Q: What surface does this nanobody cover on its target, a response regulatory domain-containing protein from Candidatus Firestonebacteria?

The target sequence is MKTILVVDDEENIRQLYSEAFKEEGYNVLLAATGTEGLEMASKNTVDLIILDIRLPDIDGLSVLEKLSRDNKKEVPPVILNSAYSGYENNSNVWLAEKYLIKSGDLEELKNTVKKIVERK

The starting nanobody is QVQLQESGGGLVMTGGSLRLSCAVSGRTSSLDKMAWFRQAPGKEREFVSGMNWDSGLTYSADSVKDRFTISRDKTKNTVYLQMNSLKPEDTAVYYCAARDKDYYGPSLSESGYNYWGQGTQVTVSS

The predicted pose of the binder on its target:
């Protein structure tokens, strides 16, 4: 069973994603802050991270950079998930597998997660 | 489906410059990311600089971001690494790497790339 970590400060988004990905057969971990996200990624086996950019303590691009600096083991793939466009040209975006705009329709997100966790 | 061939390595004095080239042959329409890695004797391969093939967005390791610039020429299917202000600690074999759009993995790790060149030696002398 693959484990997805959702890092998003909006409770409605965390609940929506948790229900959707549990229905798809994933184990789901939830974090409300960047610091909590980093801690959970450190303490758990995580197969993919869905990471919001706008977080209350540290921004998601900084979380992504910190995750990528860990030379001791491979960093799980990260999907950046933002309510806003315009971050696509920030160099730290290069560290993520995908940059996706938040949508009420989860099909693109679900398909992207599936492609990443089922890669050969 | 894609083959990579590095060139441009050699011996250079501290403070000098080199431009590495990576010729890309095969089906370039499938490419997602390209990167340069390097490996000094007795060390692991380490990420140097990378770019998204289509958008041109770049990312470089902190140790080189002020001195090295990655670029590409899509008409020649070639990726470059311009290395300026070279130091003895830059001495290594430099490798060109690439991955397909449907190949996923960590962007800063060699496991994130499924195509590799043979490497080119860069030696920086005092």
């Amino acid at each position: 069973m693959k484990t997805i970590l959702v890092v998003d400060d909006e409770e409605n988004i965390r609940q929506l994603y948790s229900e959707a990905f549990k229905e798809e057969g994933y184990n789901v971990l939830l974090a409300a802050t960047g610091t909590e996200g980093l801690e959970m990624a450190s303490k758990n086996t995580v197969d993919l991270i869905i990471l919001d950019i706008r977080l209350p303590d540290i921004d998601g691009l900084s979380v992504l950079e910190k995750l990528s600096r860990d030379n001791k083991k491979e960093v799980p793939p990260v999907i950046l998930n933002s309510a806003y466009s315009g971050y696509e040209n920030n160099s730290n975006v290069w560290l993520a597998e995908k940059y996706l705009i938040k949508s009420g329709d989860l099909e693109e997100l679900k398909n992207t997660v599936k492609k990443i966790v089922e890669r050969k | 489906q894609v083959q990579l061939q590095e060139s441009g390595g050699g011996l250079v004095m501290t403070g000098g410059s080199l431009r590495l080239s990576c010729a890309v042959s095969g089906r370039t329409s499938s490419l997602d990311k390209m990167a340069w890695f390097r490996q000094a004797p007795g060390k692991e391969r380490e990420f140097v600089s990378g770019m998204n093939w289509d958008s041109g967005l770049t990312y470089s390791a902190d140790s080189v971001k002020d001195r090295f610039t990655i670029s590409r020429d899509k008409t020649k299917n070639t990726v470059y690494l311009q290395m300026n202000s070279l130091k003895p600690e830059d001495t290594a074999v430099y490798y060109c790497a690439a991955r397909d759009k449907d190949y996923y993995g960590p962007s800063l790790s060699e496991s994130g790339y499924n195509y590799w060149g043979q490497g080119t030696q860069v030696t920086v002398s005092s």

A: It covers helices and loops in the target's C-terminal half, around residues 65–75, 88–97 and 115–120. The patch mixes hydrophobic side chains, such as W94 and L95, with charged ones, such as R69 and E97. Numbering runs sequentially along each chain, not by an antibody scheme. All structures and changes in binding described here are computed, not measured.

Q: Could the replacements N52W and Y103N give the binder a tighter hold on the target?

A: No, the predicted hold is looser. In CDR2, N52 only grazes target W94, whereas W52 rests against V93 and W94. CDR3 position 103 has no stable contact either way. Elsewhere, binder K33 loses its hydrogen bond to target A96, and binder L57 leaves target W94. The bulky tryptophan may disturb its neighbours, but the two replacements cannot be judged separately.

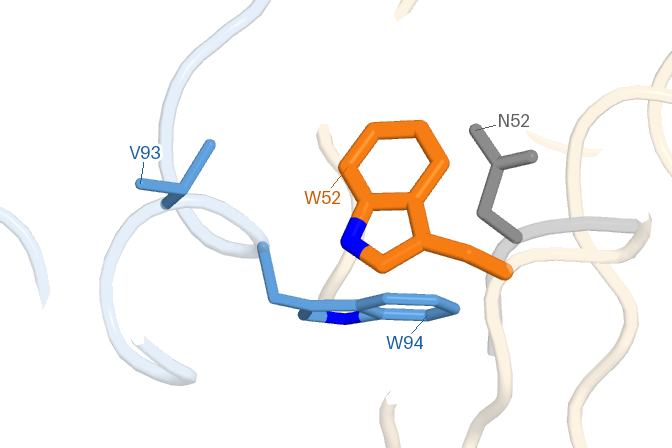
N52W beside target V93 and W94, with the old side chain gray, the new one orange and target residues blue. Throughout, dashed lines are the polar contacts of just the one model drawn; the discussion ignores those that don't recur across predictions.

Q: Is L57Y an upgrade over the parent sequence, the best design so far?

A: No, it is a predicted downgrade. L57 in CDR2 lies against target N89, S91, V93 and W94. The tyrosine variant has no reliable placement, which suggests that this spot suits a compact aliphatic side chain better than a long polar ring.

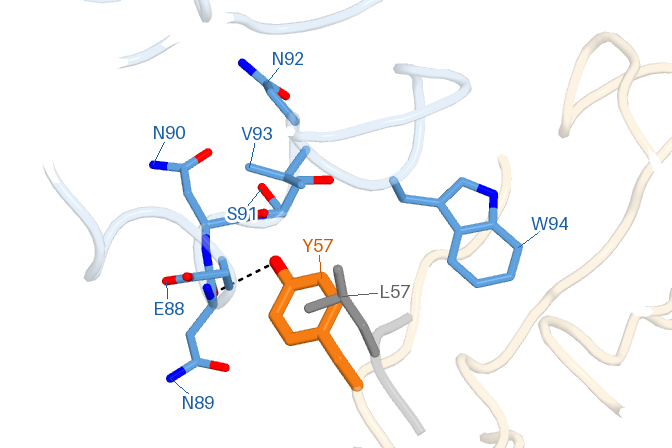
L57Y with target residues E88 through W94.

Q: What is the verdict on G105H?

A: Beneficial, by prediction. G105 in CDR3 hydrogen-bonds to target E97 through its backbone, while H105 only brushes E97 and K120. Binder K33 also loses its bond to target A96, so the contacts do not explain the gain. G105H joins the parent sequence.

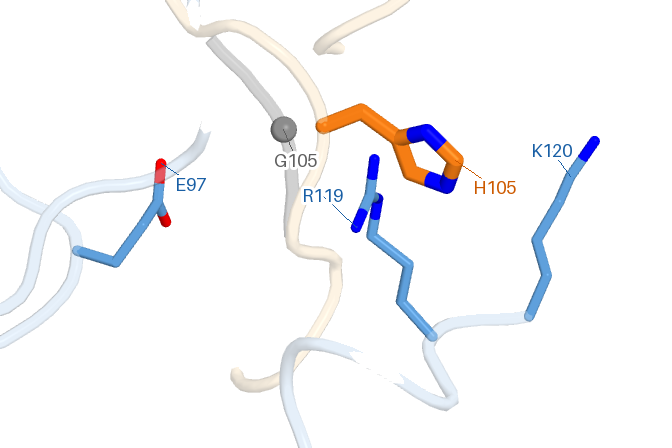
G105H with target E97, R119 and K120.

Q: Would Y104N be a step backward?

A: Yes, predicted binding worsens. Y104 in CDR3 leans on target E97, I116 and R119, and its backbone hydrogen-bonds to R119. Asparagine keeps only the I116 contact, probably because it is too small to cover the same surface as a ring.

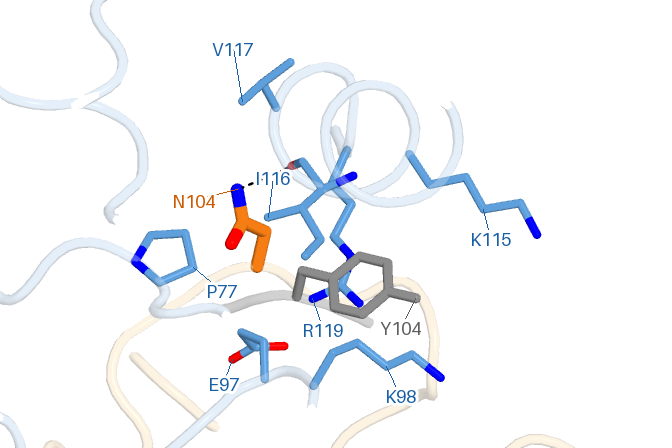
Y104N among target residues including E97, I116 and R119.

Q: Compared with the parent sequence, does Y113N improve binding?

A: No, predicted binding declines sharply, and the variant cannot be placed with confidence. Y113 in CDR3 makes only glancing contact with target W94, too little to explain this. Its ring may instead support the loop's shape.

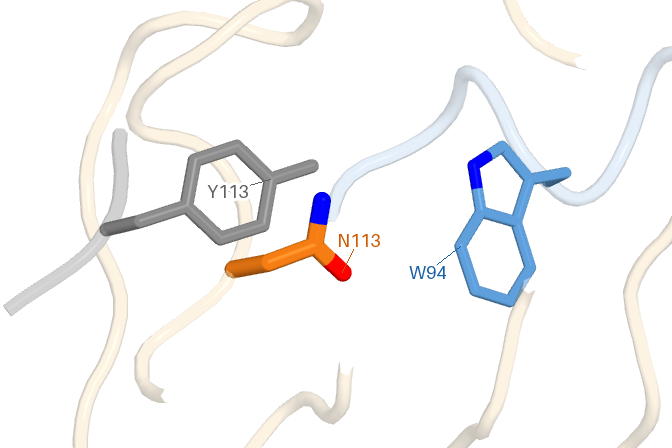
Y113N with target W94.

Q: Will L57Y together with Y104F let the binder engage the target more strongly?

A: No, far less strongly in the prediction, with no dependable pose. In the parent sequence, L57 meets target N89, V93 and W94, and Y104 meets target E97, I116 and R119. L57Y is unfavorable alone in an earlier background, so the loss cannot be pinned on removing the hydroxyl at 104.

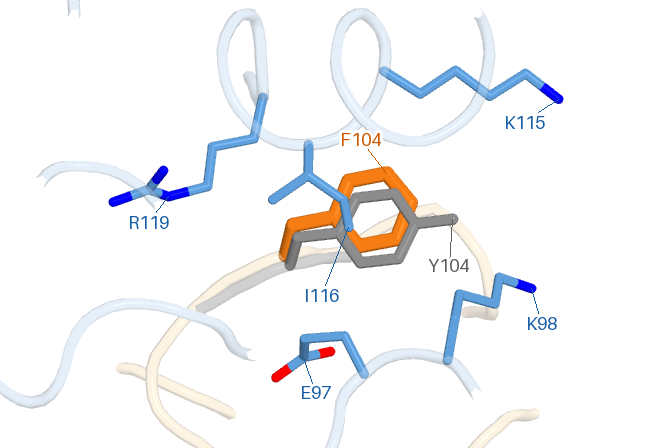
Y104F near target E97, I116 and R119, with the variant laid onto the earlier design's pose.

Q: Could T58L and N114Q tighten the hold?

A: Yes, the modelled hold is tighter. T58 in CDR2 skims target S91, and L58 skims both S91 and W94. CDR3 position 114 has no lasting contact before or after. Such faint contacts explain little, and neither replacement can take the credit alone. Both enter the parent sequence.

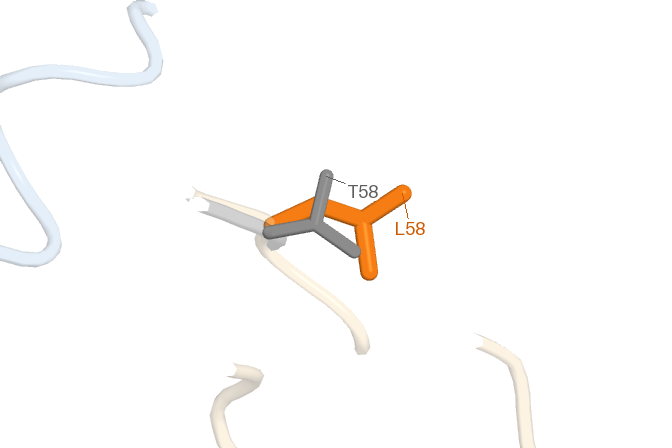
T58L, with no target residue close enough to be drawn.

Q: Is K33M an upgrade?

A: No, it is a large predicted downgrade, and the binder's placement becomes uncertain. K33 in CDR1 lies against target W94 and hydrogen-bonds to its backbone. Methionine offers a similar flexible chain without the charged amino group, so that group probably matters.

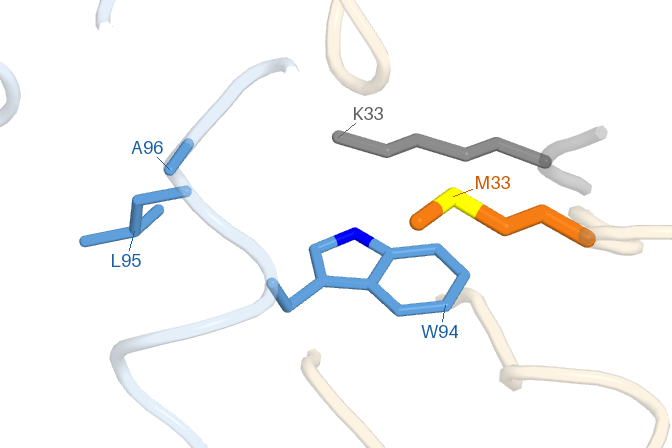
K33M with target W94, L95 and A96.

Q: And the verdict on L58D?

A: Neutral, as computed. L58 lightly touches target S91 and W94, and aspartate keeps only the light S91 contact. Trading a hydrophobic side chain for an acid to so little effect suggests a tolerant position at the rim. The parent sequence keeps L58.

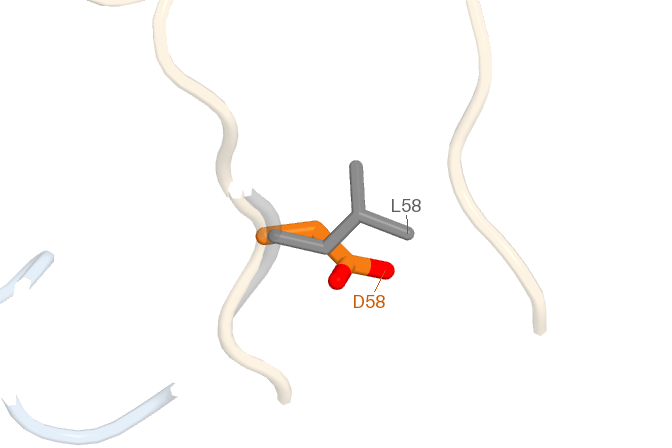
L58D, with no target residue near enough to appear.

Q: Would D32Y with H105G set the binder back?

A: Yes, binding is predicted to worsen. In CDR1, D32 sits near the like-charged target E97, whereas Y32 hydrogen-bonds to that residue's backbone, which looks helpful. However, H105 in the current parent sequence rests on target R119 and bonds to the K120 backbone, while glycine merely grazes E97 and R119. Losing histidine plausibly outweighs any benefit, in line with the G105H result, though D32Y is not tested alone.

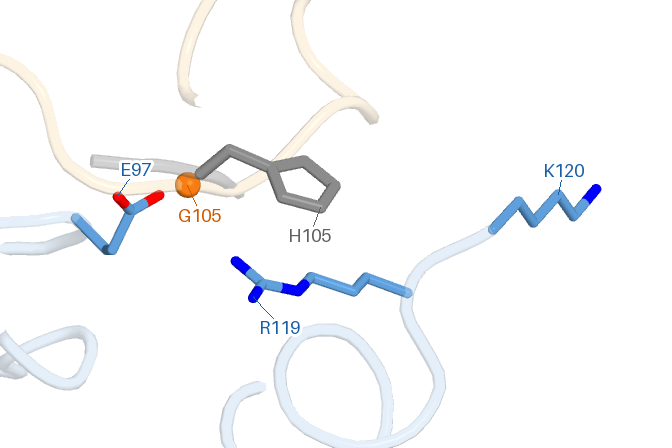
H105G with target E97, R119 and K120.

Q: Against the parent sequence, does Y104H improve binding?

A: Yes, predicted binding improves. Histidine keeps tyrosine's packing against target E97, I116 and R119 and the backbone bond to R119. It gives up target K115 but adds a hydrogen bond to E97, and binder framework residue E44 gains a salt bridge with target K73. Histidine seems to combine a flat ring, which asparagine lacks, with a well-placed hydrogen-bonding group. Y104H is carried forward.

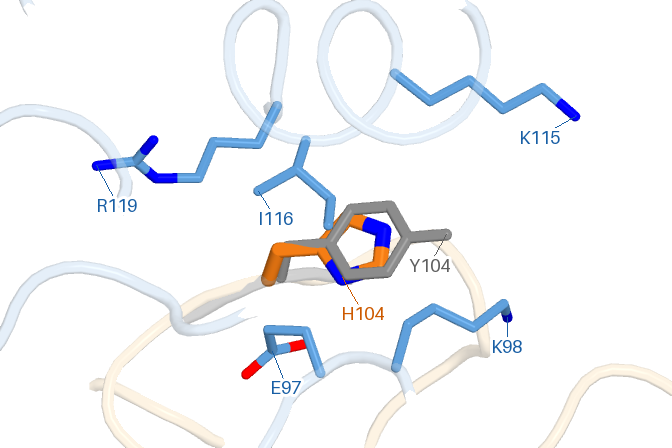
Y104H with target E97, K98, K115, I116 and R119.

Q: Will Y103D make the binder engage more strongly?

A: No, much less strongly, according to the prediction. Y103 just reaches target E97, and aspartate makes no stable contact. Binder N52 gains packing and a hydrogen bond with target W94, but binder H104 loses its packing on target E97 and I116 and its backbone bond to R119. Y103 may help position its neighbour, or the added negative charge may be unwelcome near E97.

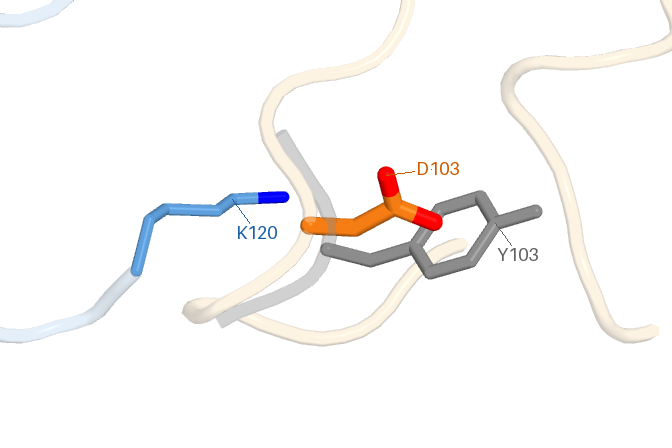
Y103D near target K120, with the old binder laid onto the new pose.

Q: Could D100E give a tighter hold?

A: No, the computed hold is far looser. Neither acid at this CDR3 position touches the target consistently. Binder N52 again gains contact with target W94, but the E44 salt bridge to target K73 disappears, and binder L108 and S109 leave target K72 and K73, respectively. One extra methylene may be enough to reshape the loop.

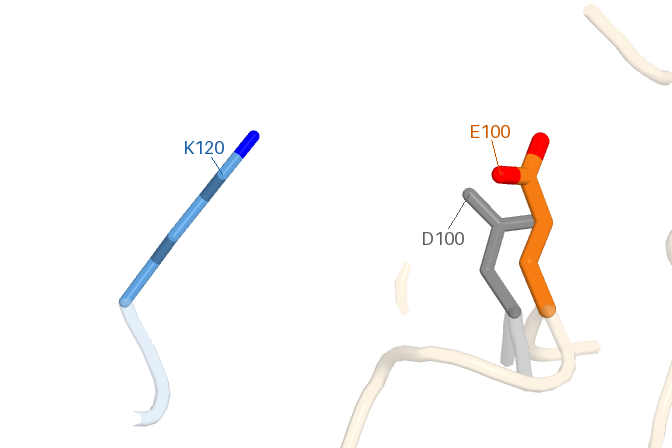
D100E with target K120.

Q: Are G50N and L57F together an upgrade?

A: No, they are a steep predicted downgrade, with no trustworthy pose. In CDR2, G50 sits at the edge of target W94, and L57 lies against N89, V93 and W94. Both replacements add bulk near that tryptophan, so crowding is plausible, though either could be responsible.

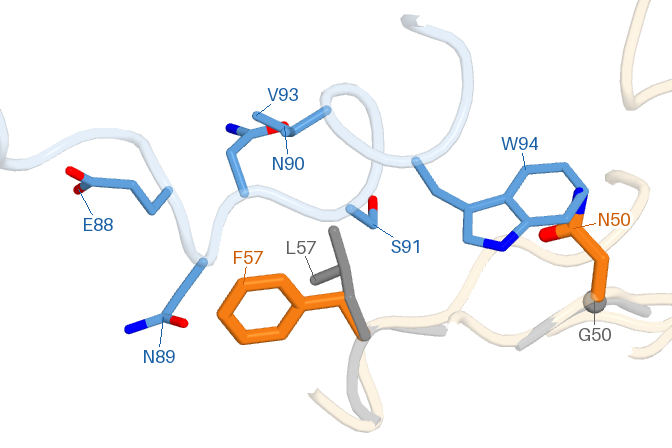
L57F and G50N near target N89, V93 and W94, with the variant laid onto the earlier design's pose.

Q: What is the verdict on Y59Q with H104I?

A: Strongly detrimental in the prediction, and the pose is unresolved. Y59 in CDR2 covers target S91, W94 and L95, while H104 packs and hydrogen-bonds around target E97 and R119. Glutamine lacks tyrosine's broad face, and isoleucine's side chain cannot hydrogen-bond. Either loss could account for the result.

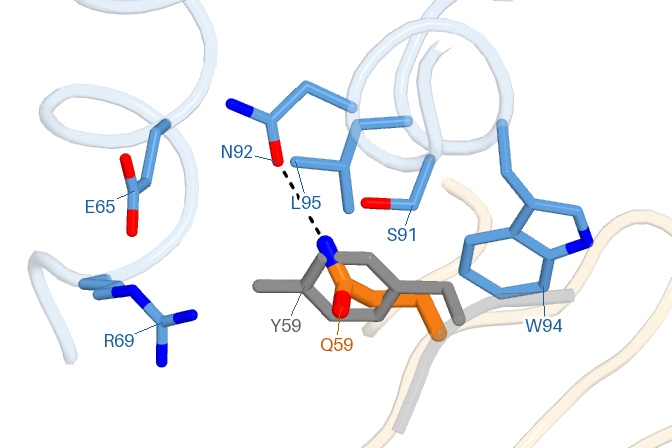
Y59Q among target residues including S91, W94 and L95.

Q: Would H105E with L108H be a step backward?

A: Yes, predicted binding worsens greatly, and no convincing pose emerges. H105 contacts target R119 and K120, while L108, also in CDR3, nestles against target S68, R69, K72 and L95. Glutamate might seem suited to the basic R119 and K120, but it removes a ring and adds an acid near target E97. Histidine at 108 puts a polar ring in place of hydrophobic packing. Their separate effects are unknown.

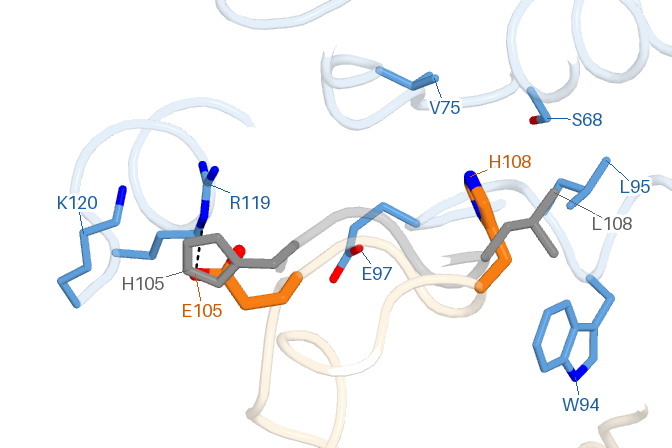
L108H and H105E with target residues including S68, L95, E97, R119 and K120.

Q: Which design is best overall?

A: The one carrying T58L, Y104H, G105H and N114Q. It has a confidently modelled interface and is predicted to bind far better than the starting nanobody.

Its sequence is QVQLQESGGGLVMTGGSLRLSCAVSGRTSSLDKMAWFRQAPGKEREFVSGMNWDSGLLYSADSVKDRFTISRDKTKNTVYLQMNSLKPEDTAVYYCAARDKDYHHPSLSESGYQYWGQGTQVTVSS

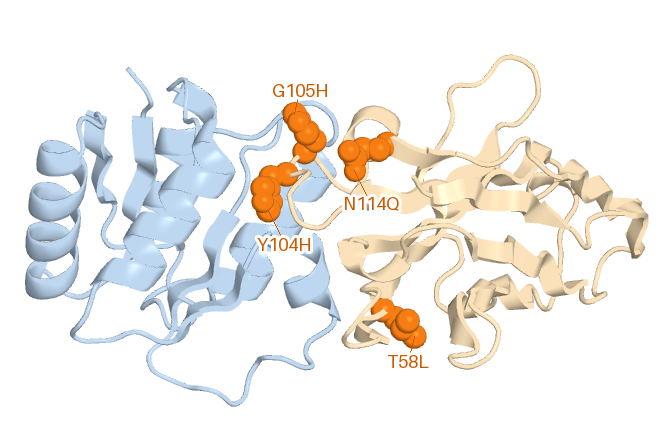
The final complex, with the target pale blue, the binder pale orange and side chains that differ from the start as orange spheres.

Q: What does this target want from a binder?

A: The predictions favor a close fit around target W94, supplied by binder K33, F47, L57, Y59 and S107. They support keeping lysine at 33 for its backbone hydrogen bond and a compact leucine at 57. Along target E97, I116, R119 and K120, they favor histidines at binder 104 and 105, small rings that can both pack and hydrogen-bond.

Binder L108 adds hydrophobic packing by target L95. Salt bridges run from binder E44, D62, R99 and D102 to target K73, R69, E97 and K120, respectively, although none is tested by replacement. Binder position 58 appears tolerant.

The predictions argue against aromatic rings at binder 57, asparagine at 104 and, less certainly, extra bulk at 50 or 52. They also favor keeping binder D100, Y103 and Y113, which hardly contact the target but may hold CDR3 in the shape this surface needs.